Tuning a minibinder against a Hymenobacter DUF4783 protein

The target was a DUF4783 domain-containing protein from Hymenobacter. Its site combined an exposed strand edge, a largely hydrophobic sheet face and a neighbouring helix bearing charged side chains.

Target sequence: MKNLLLLFVLLPSFGAWAQVPSKLEEEKAKQAVRADIEKRASARRMIYQPGEFQTSLYANTEQKADLAGSIVVVHSFQVKDSTDVRRPYQVSYLVTAAGQVYVQEVVTPRR

Starting minibinder, 63 residues: QSSREADFYVKEEDGKVYARDEDGNDVLEVKRPLDDFLEFLKFQFDVEIEQLSDNEYFVRFLQ

Backbone model:
């Protein structure tokens, strides 16, 4: 199965416009991201070590219908390969109302 | 399963890393060094990465 690579849009909706999804929407979106990463890590025989999640509503400034109701999930995590090398990531995911998970932005984690 | 996966290019220009489709549109925002980003792509996606030049790669999704 192949994941959809979504066209990425940098959203100004964070900082000035804090938008919070419902608790149910938040948990479903975090679970979808977690499941996606677990699937990838299992396929690569890596160990997933979750860190923090942050969620917000997707502003949908391009007004794309298939992205309506999407949730932005910013997640910090590490993966460890068979040589015990740890790779830290901070990734902004877009989780659609249909439950599809797309990568929006990949950043160097901050301490 | 999504049918929206599409191959894209990764290019490093002036110290910045870009991921762009065939039309030149950004497909995701990259704020990591090139080598780290390529490793992320291999983790996140089932892809084959072909080096096109010193600073440009083609990312092909495996079927």
């Amino acid at each position: 199965m192949k994941n959809l690579l979504l066209l990425f849009v940098l959203l100004p909706s964070f900082g000035a416009w804090a938008q919070v999804p419902s608790k149910l929407e938040e948990e479903k979106a975090k679970q979808a991201v977690r499941a996606d990463i677990e699937k990838r890590a299992s396929a690569r025989r890596m160990i997933y070590q979750p860190g923090e999640f942050q969620t917000s509503l997707y502003a949908n400034t391009e007004q794309k219908a298939d992205l309506a109701g999407s949730i932005v999930v910013v997640h910090s995590f590490q993966v460890k390969d068979s040589t015990d090398v740890r790779r830290p990531y901070q990734v902004s995911y877009l989780v659609t109302a249909a439950g599809q998970v797309y990568v929006q932005e990949v950043v160097t984690p901050r301490r | 399963q999504s049918s929206r996966e599409a191959d894209f290019y990764v290019k490093e220009e002036d110290g910045k890393v870009y991921a762009r489709d065939e039309d030149g549109n950004d497909v995701l925002e990259v704020k990591r060094p090139l080598d780290d980003f390529l490793e992320f792509l291999k983790f996140q996606f089932d892809v084959e990465i072909e080096q096109l030049s010193d600073n440009e790669y083609f990312v092909r999704f495996l079927q």

All structures and binding outcomes here were computed rather than measured.

In the starting model, binder Glu29 and Lys31 made backbone hydrogen bonds along the target stretch from Gln104 to Thr108. A binder helix laid Phe40 on the sheet and placed Phe43 between the sheet and the target's helix. Each variant was built on the best design so far, called the template, and compared with it.

1. L28A and D46E changed binder Leu28, which grazed the target's strand edge, and Asp46, which formed a salt bridge with target Arg44. Introduced into the binder, they compromised predicted affinity. Ala28 made no steady contact, Glu46 lost the salt bridge, and backbone bonds to target Val106 and Thr108 disappeared. The leucine may have supported the strand pairing, though either mutation could have been responsible.

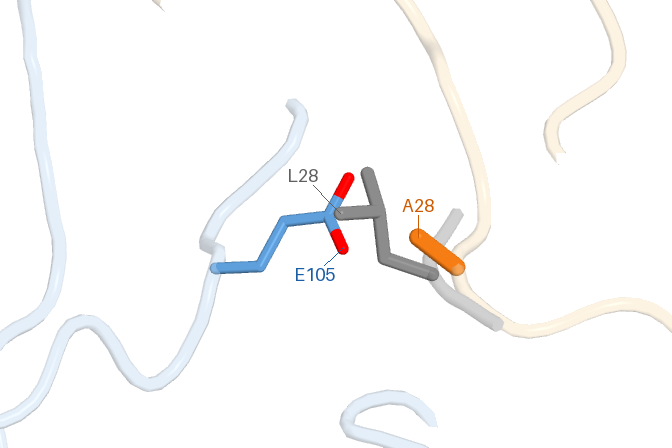
L28A near target Glu105, with the old binder laid onto the new pose, the old side chain gray, the new one orange and target residues blue. In every panel, a dashed line is a polar contact in that particular model; the discussion ignores those that don't recur across predictions.

2. K42F and F43I altered two binder helix residues whose backbones bonded to target Arg44. Phe43 also filled a pocket lined by target Ile37, Arg40, Ala41, Met46, Phe77 and Val79. When these mutations went in, predicted affinity fell sharply, and the binder could not be placed reliably. A shorter, branched isoleucine plausibly filled the pocket less well than the ring.

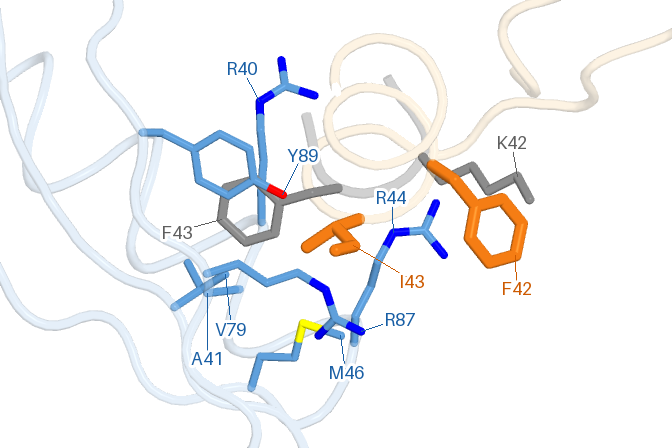
F43I and K42F with target Arg40, Ala41, Arg44, Met46 and Val79.

3. R4K, E29P, K42R and F61L came together. Binder Arg4 and Phe61 lay by target Leu5, Glu29 paired with target Gln104 and Val106, and Lys42 bonded to target Arg44. In the model, the set appeared to leave the binder worse at binding. The pose shifted, and Pro29 kept the Val106 bond but lost the one to Gln104, probably because proline has no backbone NH to donate.

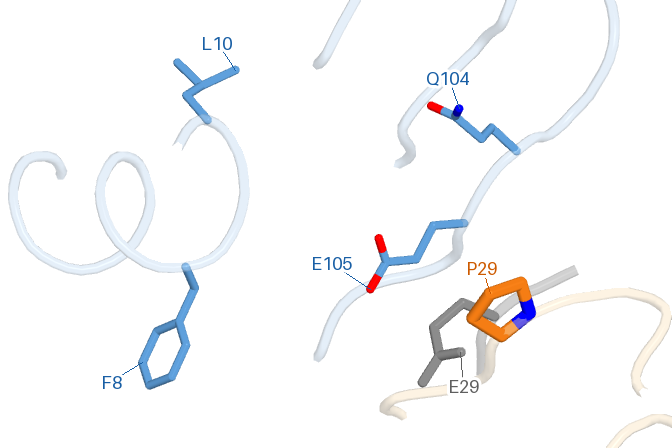
E29P with target Phe8, Leu10, Gln104 and Glu105.

4. R4D, D26T, F43R and L62Y replaced the binder's pocket residue Phe43, along with Arg4 and Asp26, which brushed the target's N-terminal segment, and Leu62, which had no steady partner. Against the target, this form was predicted to perform far worse than the template. No dependable pose emerged. Putting a charge into a mostly nonpolar pocket seemed the likeliest cause.

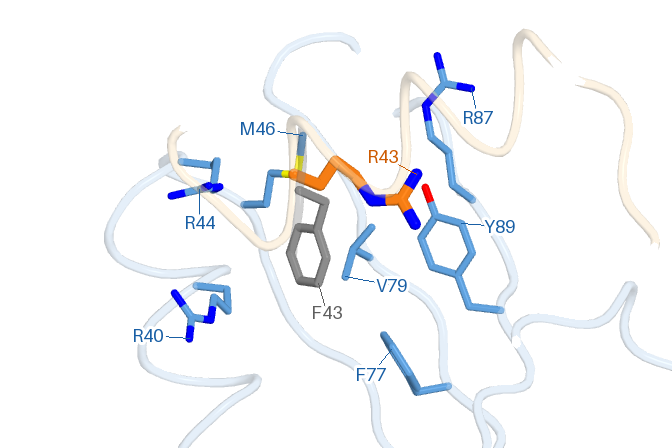
F43R laid onto the earlier design's pose, with target Arg40, Arg44, Met46, Phe77 and Val79.

5. E5T and F37W changed binder Glu5, which skimmed the target's N-terminus, and Phe37, which rested on target Val106. With both made, binding was expected to be poorer. Neither new residue held a contact, the pose moved, and the backbone bonds to target Val106 were lost. The bulkier tryptophan may have pushed the paired strands apart.

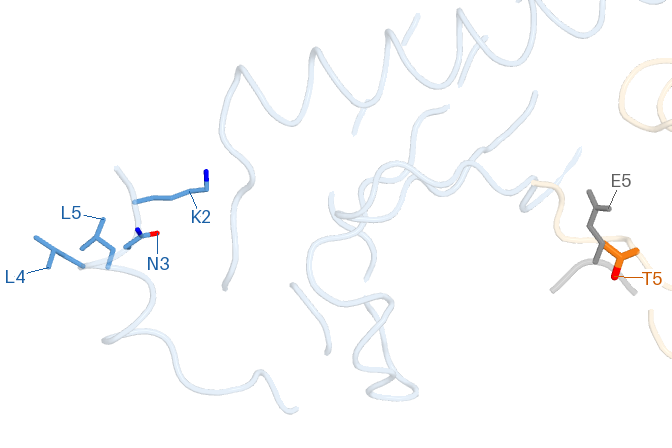
E5T with target Lys2, Asn3, Leu4 and Leu5.

6. F43Q and Q44Y replaced the binder's pocket phenylalanine and its neighbour Gln44, which hydrogen-bonded to target Asp36 and touched Val103. The modelled interaction lost strength against the template. The pose was too uncertain to read contacts from, but a polar amide in the pocket and a bulky ring beside target Asp36 could each have hurt.

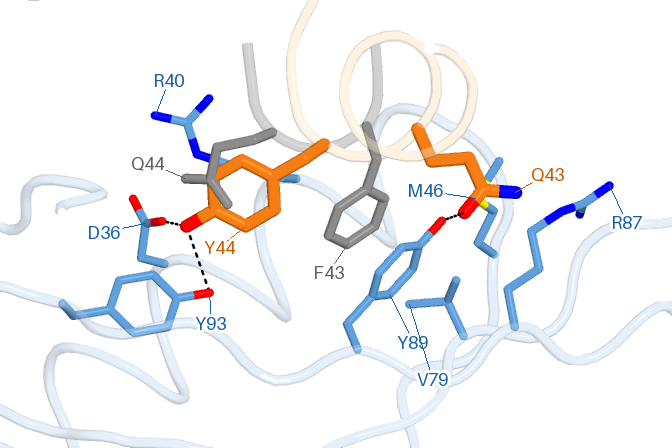
F43Q and Q44Y with target Asp36, Arg40, Met46, Val79 and Tyr93.

7. S2L and R4D altered the binder's N-terminus, where Ser2 grazed target Gln100 and Arg4 grazed target Leu4 and Leu5. Introduced together, they left predicted affinity about the same, so the template stayed. In a shifted pose, Leu2 settled against target Tyr102, while binder Phe45 and Phe61 left target Leu5. These peripheral changes may have cancelled or mattered little.

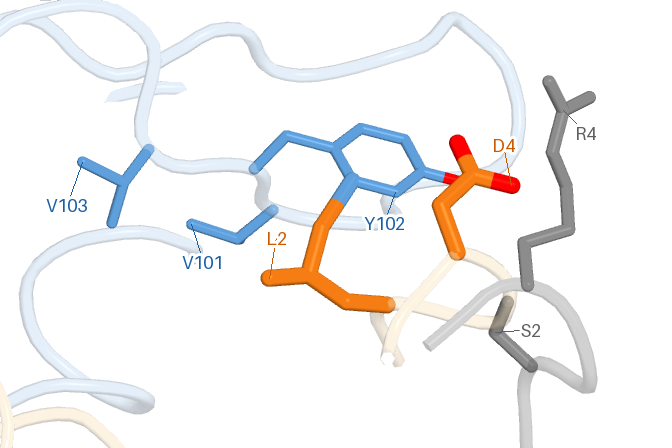
S2L and R4D with target Val101, Tyr102 and Val103, the old binder laid onto the new pose.

8. L28E and F43M changed binder Leu28, beside the target's strand edge, and Phe43, in the pocket. When they were put in, computed affinity dropped steeply, with no trustworthy pose. Methionine is hydrophobic but lacks a flat, rigid ring, and glutamate may have been unwelcome near the target's valines. The two effects could not be separated.

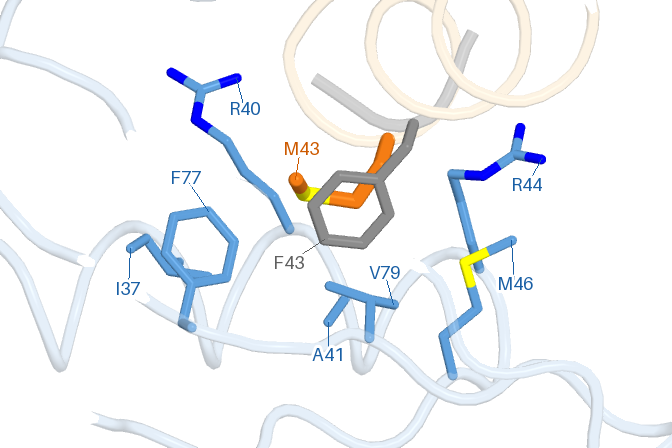
F43M with target Ile37, Arg40, Ala41, Met46, Phe77 and Val79.

9. S2L and F61H replaced binder Ser2, near target Gln100, and Phe61, which lay against target Leu5. In the model, they appeared to leave the binder better at binding, and this variant became the template. Their own contacts did not explain it, since Leu2 only brushed target Tyr102 and His61 had no steady partner. The benefit may have come from a shifted pose, which added packing of binder Glu39, Phe43 and Gln44 against target Arg87, Arg44 and Tyr93, respectively.

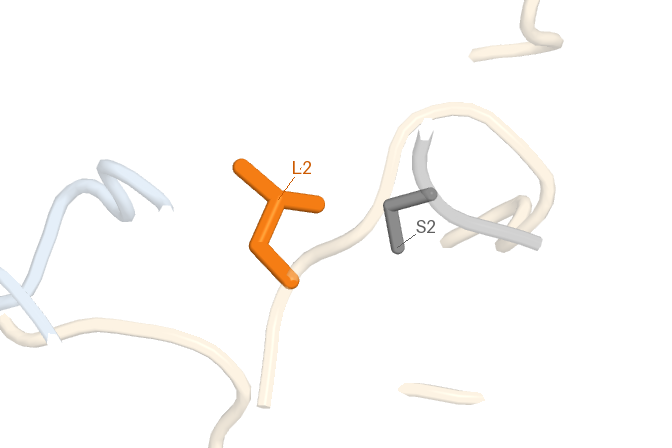
S2L with the old binder laid onto the new pose and no target residue near enough to draw.

10. L28V and F43M changed binder Leu28, now resting on target Val103, and the pocket residue Phe43. Against the target, this form was predicted to do far worse than the template, and its placement was uncertain. Position 28 stayed nonpolar this time, which strengthened the suspicion that methionine was a poor substitute for the ring.

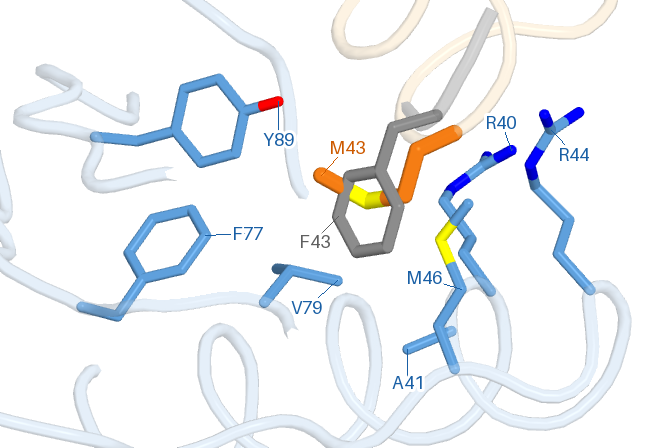
F43M with target Arg40, Arg44, Met46, Phe77, Val79 and Tyr89.

11. Q1R, L28E, R32Y and K42F were combined. Binder Gln1 had no steady contact, Leu28 touched target Val103, and Lys42 bonded to target Arg44. Binder Arg32 bonded to the backbone of target Pro88 and lay across Tyr89, Val106, Val107 and Thr108. With these mutations made, binding was expected to be much poorer. No reliable pose was available to explain why, although L28E and K42F had both appeared in earlier large losses.

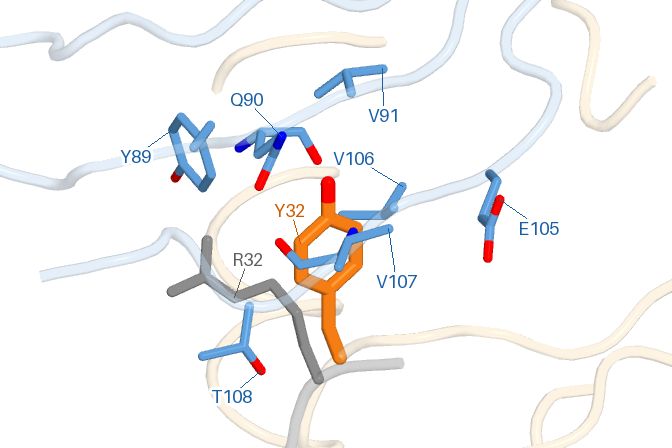
R32Y laid onto the earlier design's pose, with target Tyr89, Val106, Val107 and Thr108.

12. E29F, R32H, K42Q and D46I changed the binder's strand-pairing Glu29, Arg32 by target Tyr89, Lys42 by target Arg44, and Asp46, now salt-bridged to target Arg40 and Arg44. The modelled interaction lost much of its strength against the template. Phe29 and Gln42 kept their backbone bonds and His32 kept the packing, but Ile46 only grazed target Arg44, and binder Gln44 lost its bond to target Asp36. Removing the acid beside the target's arginines probably contributed.

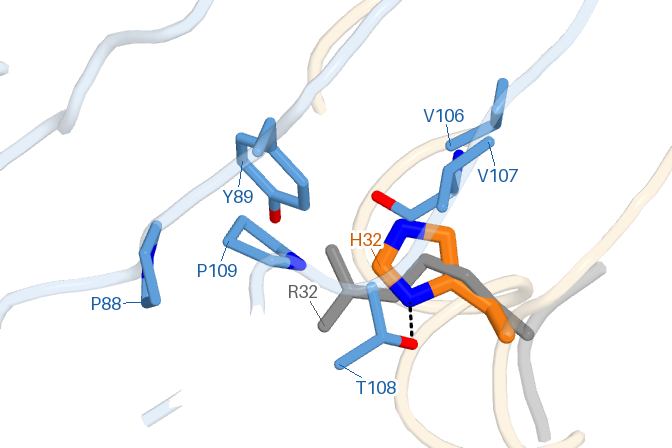
R32H with target Pro88, Tyr89 and Val106 through Pro109.

13. L28I and F43E replaced binder Leu28, on target Val103, and Phe43, in the pocket. Introduced into the binder, they severely compromised predicted affinity and left no convincing pose. Despite the target arginines around its rim, the pocket probably could not repay the cost of stripping water from a carboxylate.

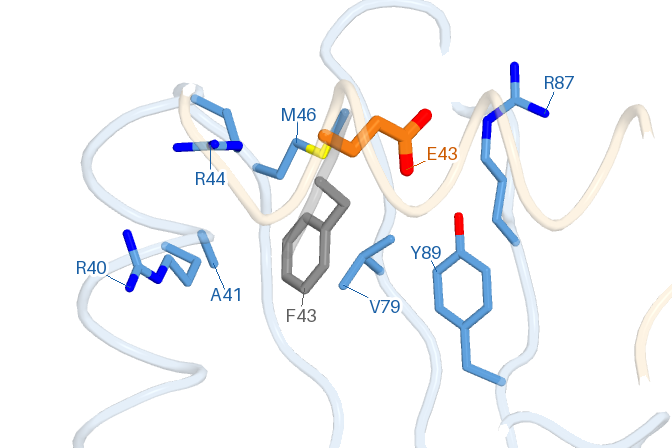
F43E laid onto the earlier design's pose, with target Arg40, Arg44, Met46, Val79 and Arg87.

14. L28Q and R32F changed the binder residues flanking the paired strand, Leu28 on target Val103 and Arg32 by target Pro88 and Tyr89. When both went in, predicted affinity fell a long way. Phe32 still lay against target Tyr89 and Val106, but Gln28 left Val103, and binder Glu29 lost its backbone bonds. As with L28A, losing hydrophobic bulk at position 28 may have loosened the pairing.

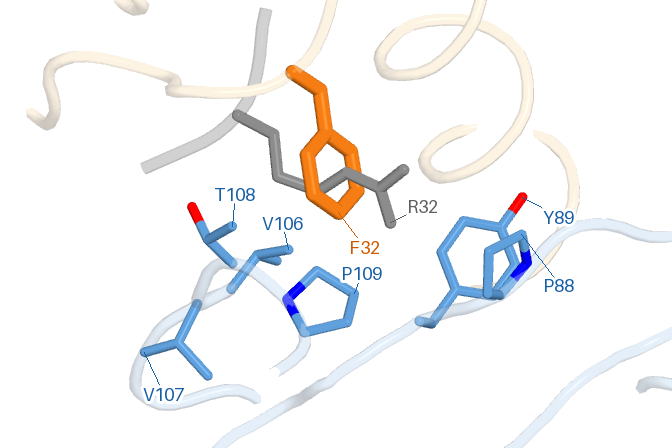
R32F with target Pro88, Tyr89, Val106, Thr108 and Pro109.

15. L2I, L28E, E29V and K31E altered binder Leu2 near target Tyr102, Leu28 on target Val103, and the pairing residues Glu29 and Lys31, the latter also salt-bridged to target Glu105. In the model, they appeared to leave the binder worse at binding. The pose shifted and most of the pairing vanished, though Glu31 kept a backbone bond to target Thr108. Repulsion between the new glutamates and target Glu105 was a plausible cause.

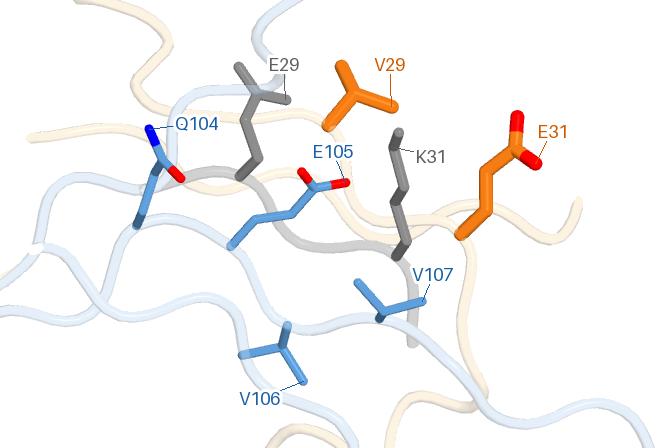
K31E and E29V with target Gln104, Glu105, Val106 and Val107.

16. R32I and F45Y replaced binder Arg32, which reached from target Pro88 to Thr108, and Phe45, which touched target Val103 and bonded through its backbone to target Arg44. Against the target, this form was predicted to outperform the template, and it was carried forward. Ile32 kept only the packing along target Val106 to Thr108, and Tyr45 only the backbone bond. Binder Gln44 also left target Tyr93, and Asp46 lost its bridge to target Arg40, so the contacts did not explain the gain.

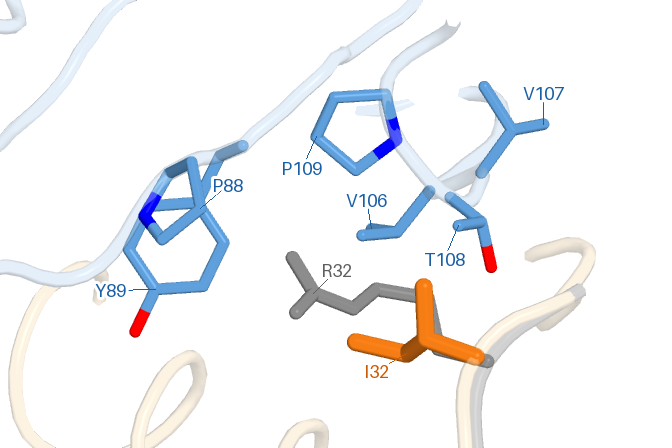
R32I with target Pro88, Tyr89, Val106, Val107 and Thr108.

17. L28I, E29D, I32M and Q44R changed binder Leu28 on target Val103 and Gln104, the pairing residue Glu29, Ile32 along target Val106 to Thr108, and Gln44, hydrogen-bonded to target Asp36. The modelled interaction gained strength over the template, and the mutations were kept. Ile28 held target Val103, Asp29 preserved the pairing, and Met32 reached target Tyr89. Binder Arg44 formed a salt bridge with target Asp36 and bonded to the backbone of Val101. These additions may have outweighed having like charges near target Arg40 and Glu105, but no mutation was tested alone.

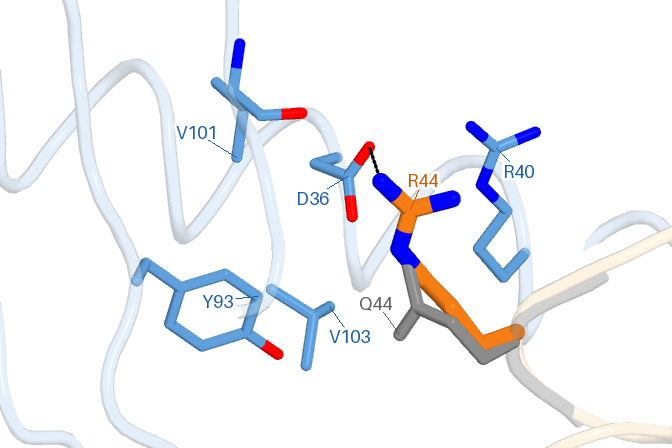
Q44R with target Asp36, Arg40, Tyr93, Val101 and Val103.

The best design was variant 17, which carried S2L, L28I, E29D, R32M, Q44R, F45Y and F61H relative to the start. It was predicted to bind far better than the starting design, with a confidently modelled interface.

Final sequence: QLSREADFYVKEEDGKVYARDEDGNDVIDVKMPLDDFLEFLKFRYDVEIEQLSDNEYFVRHLQ

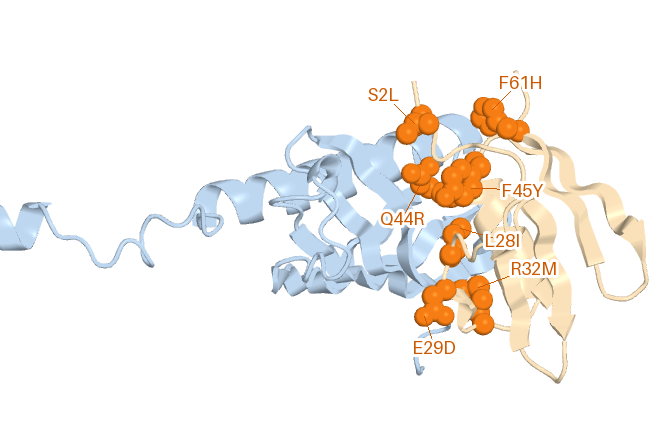
The final complex, with the target pale blue, the binder pale orange and side chains that differ from the start as orange spheres.

For this target, the predictions favored keeping phenylalanine at binder position 43, in the pocket between helix and sheet. Every variant with isoleucine, methionine, glutamine, arginine or glutamate there fared worse, though each also carried other mutations. Binder Phe40, which was never varied, and Phe37 covered the adjacent sheet, and the variant with tryptophan at 37 lost ground.

Along the strand edge, the predictions favored intact backbone pairing through binder positions 29 and 31, with lysine at 31 facing target Glu105. Flanking these, the better designs had leucine or isoleucine at 28 and isoleucine or methionine at 32. Small or polar residues at 28, proline at 29, an acid at 31 and rings at 32 appeared only in variants predicted to bind less well.

Around the pocket, the predictions favored complementary charges: binder Arg44 against target Asp36, binder Asp46 against target Arg44, and binder Glu39 against target Arg87. Variants that lengthened Asp46 or made it hydrophobic lost its salt bridging, so the short acid was the safer choice there.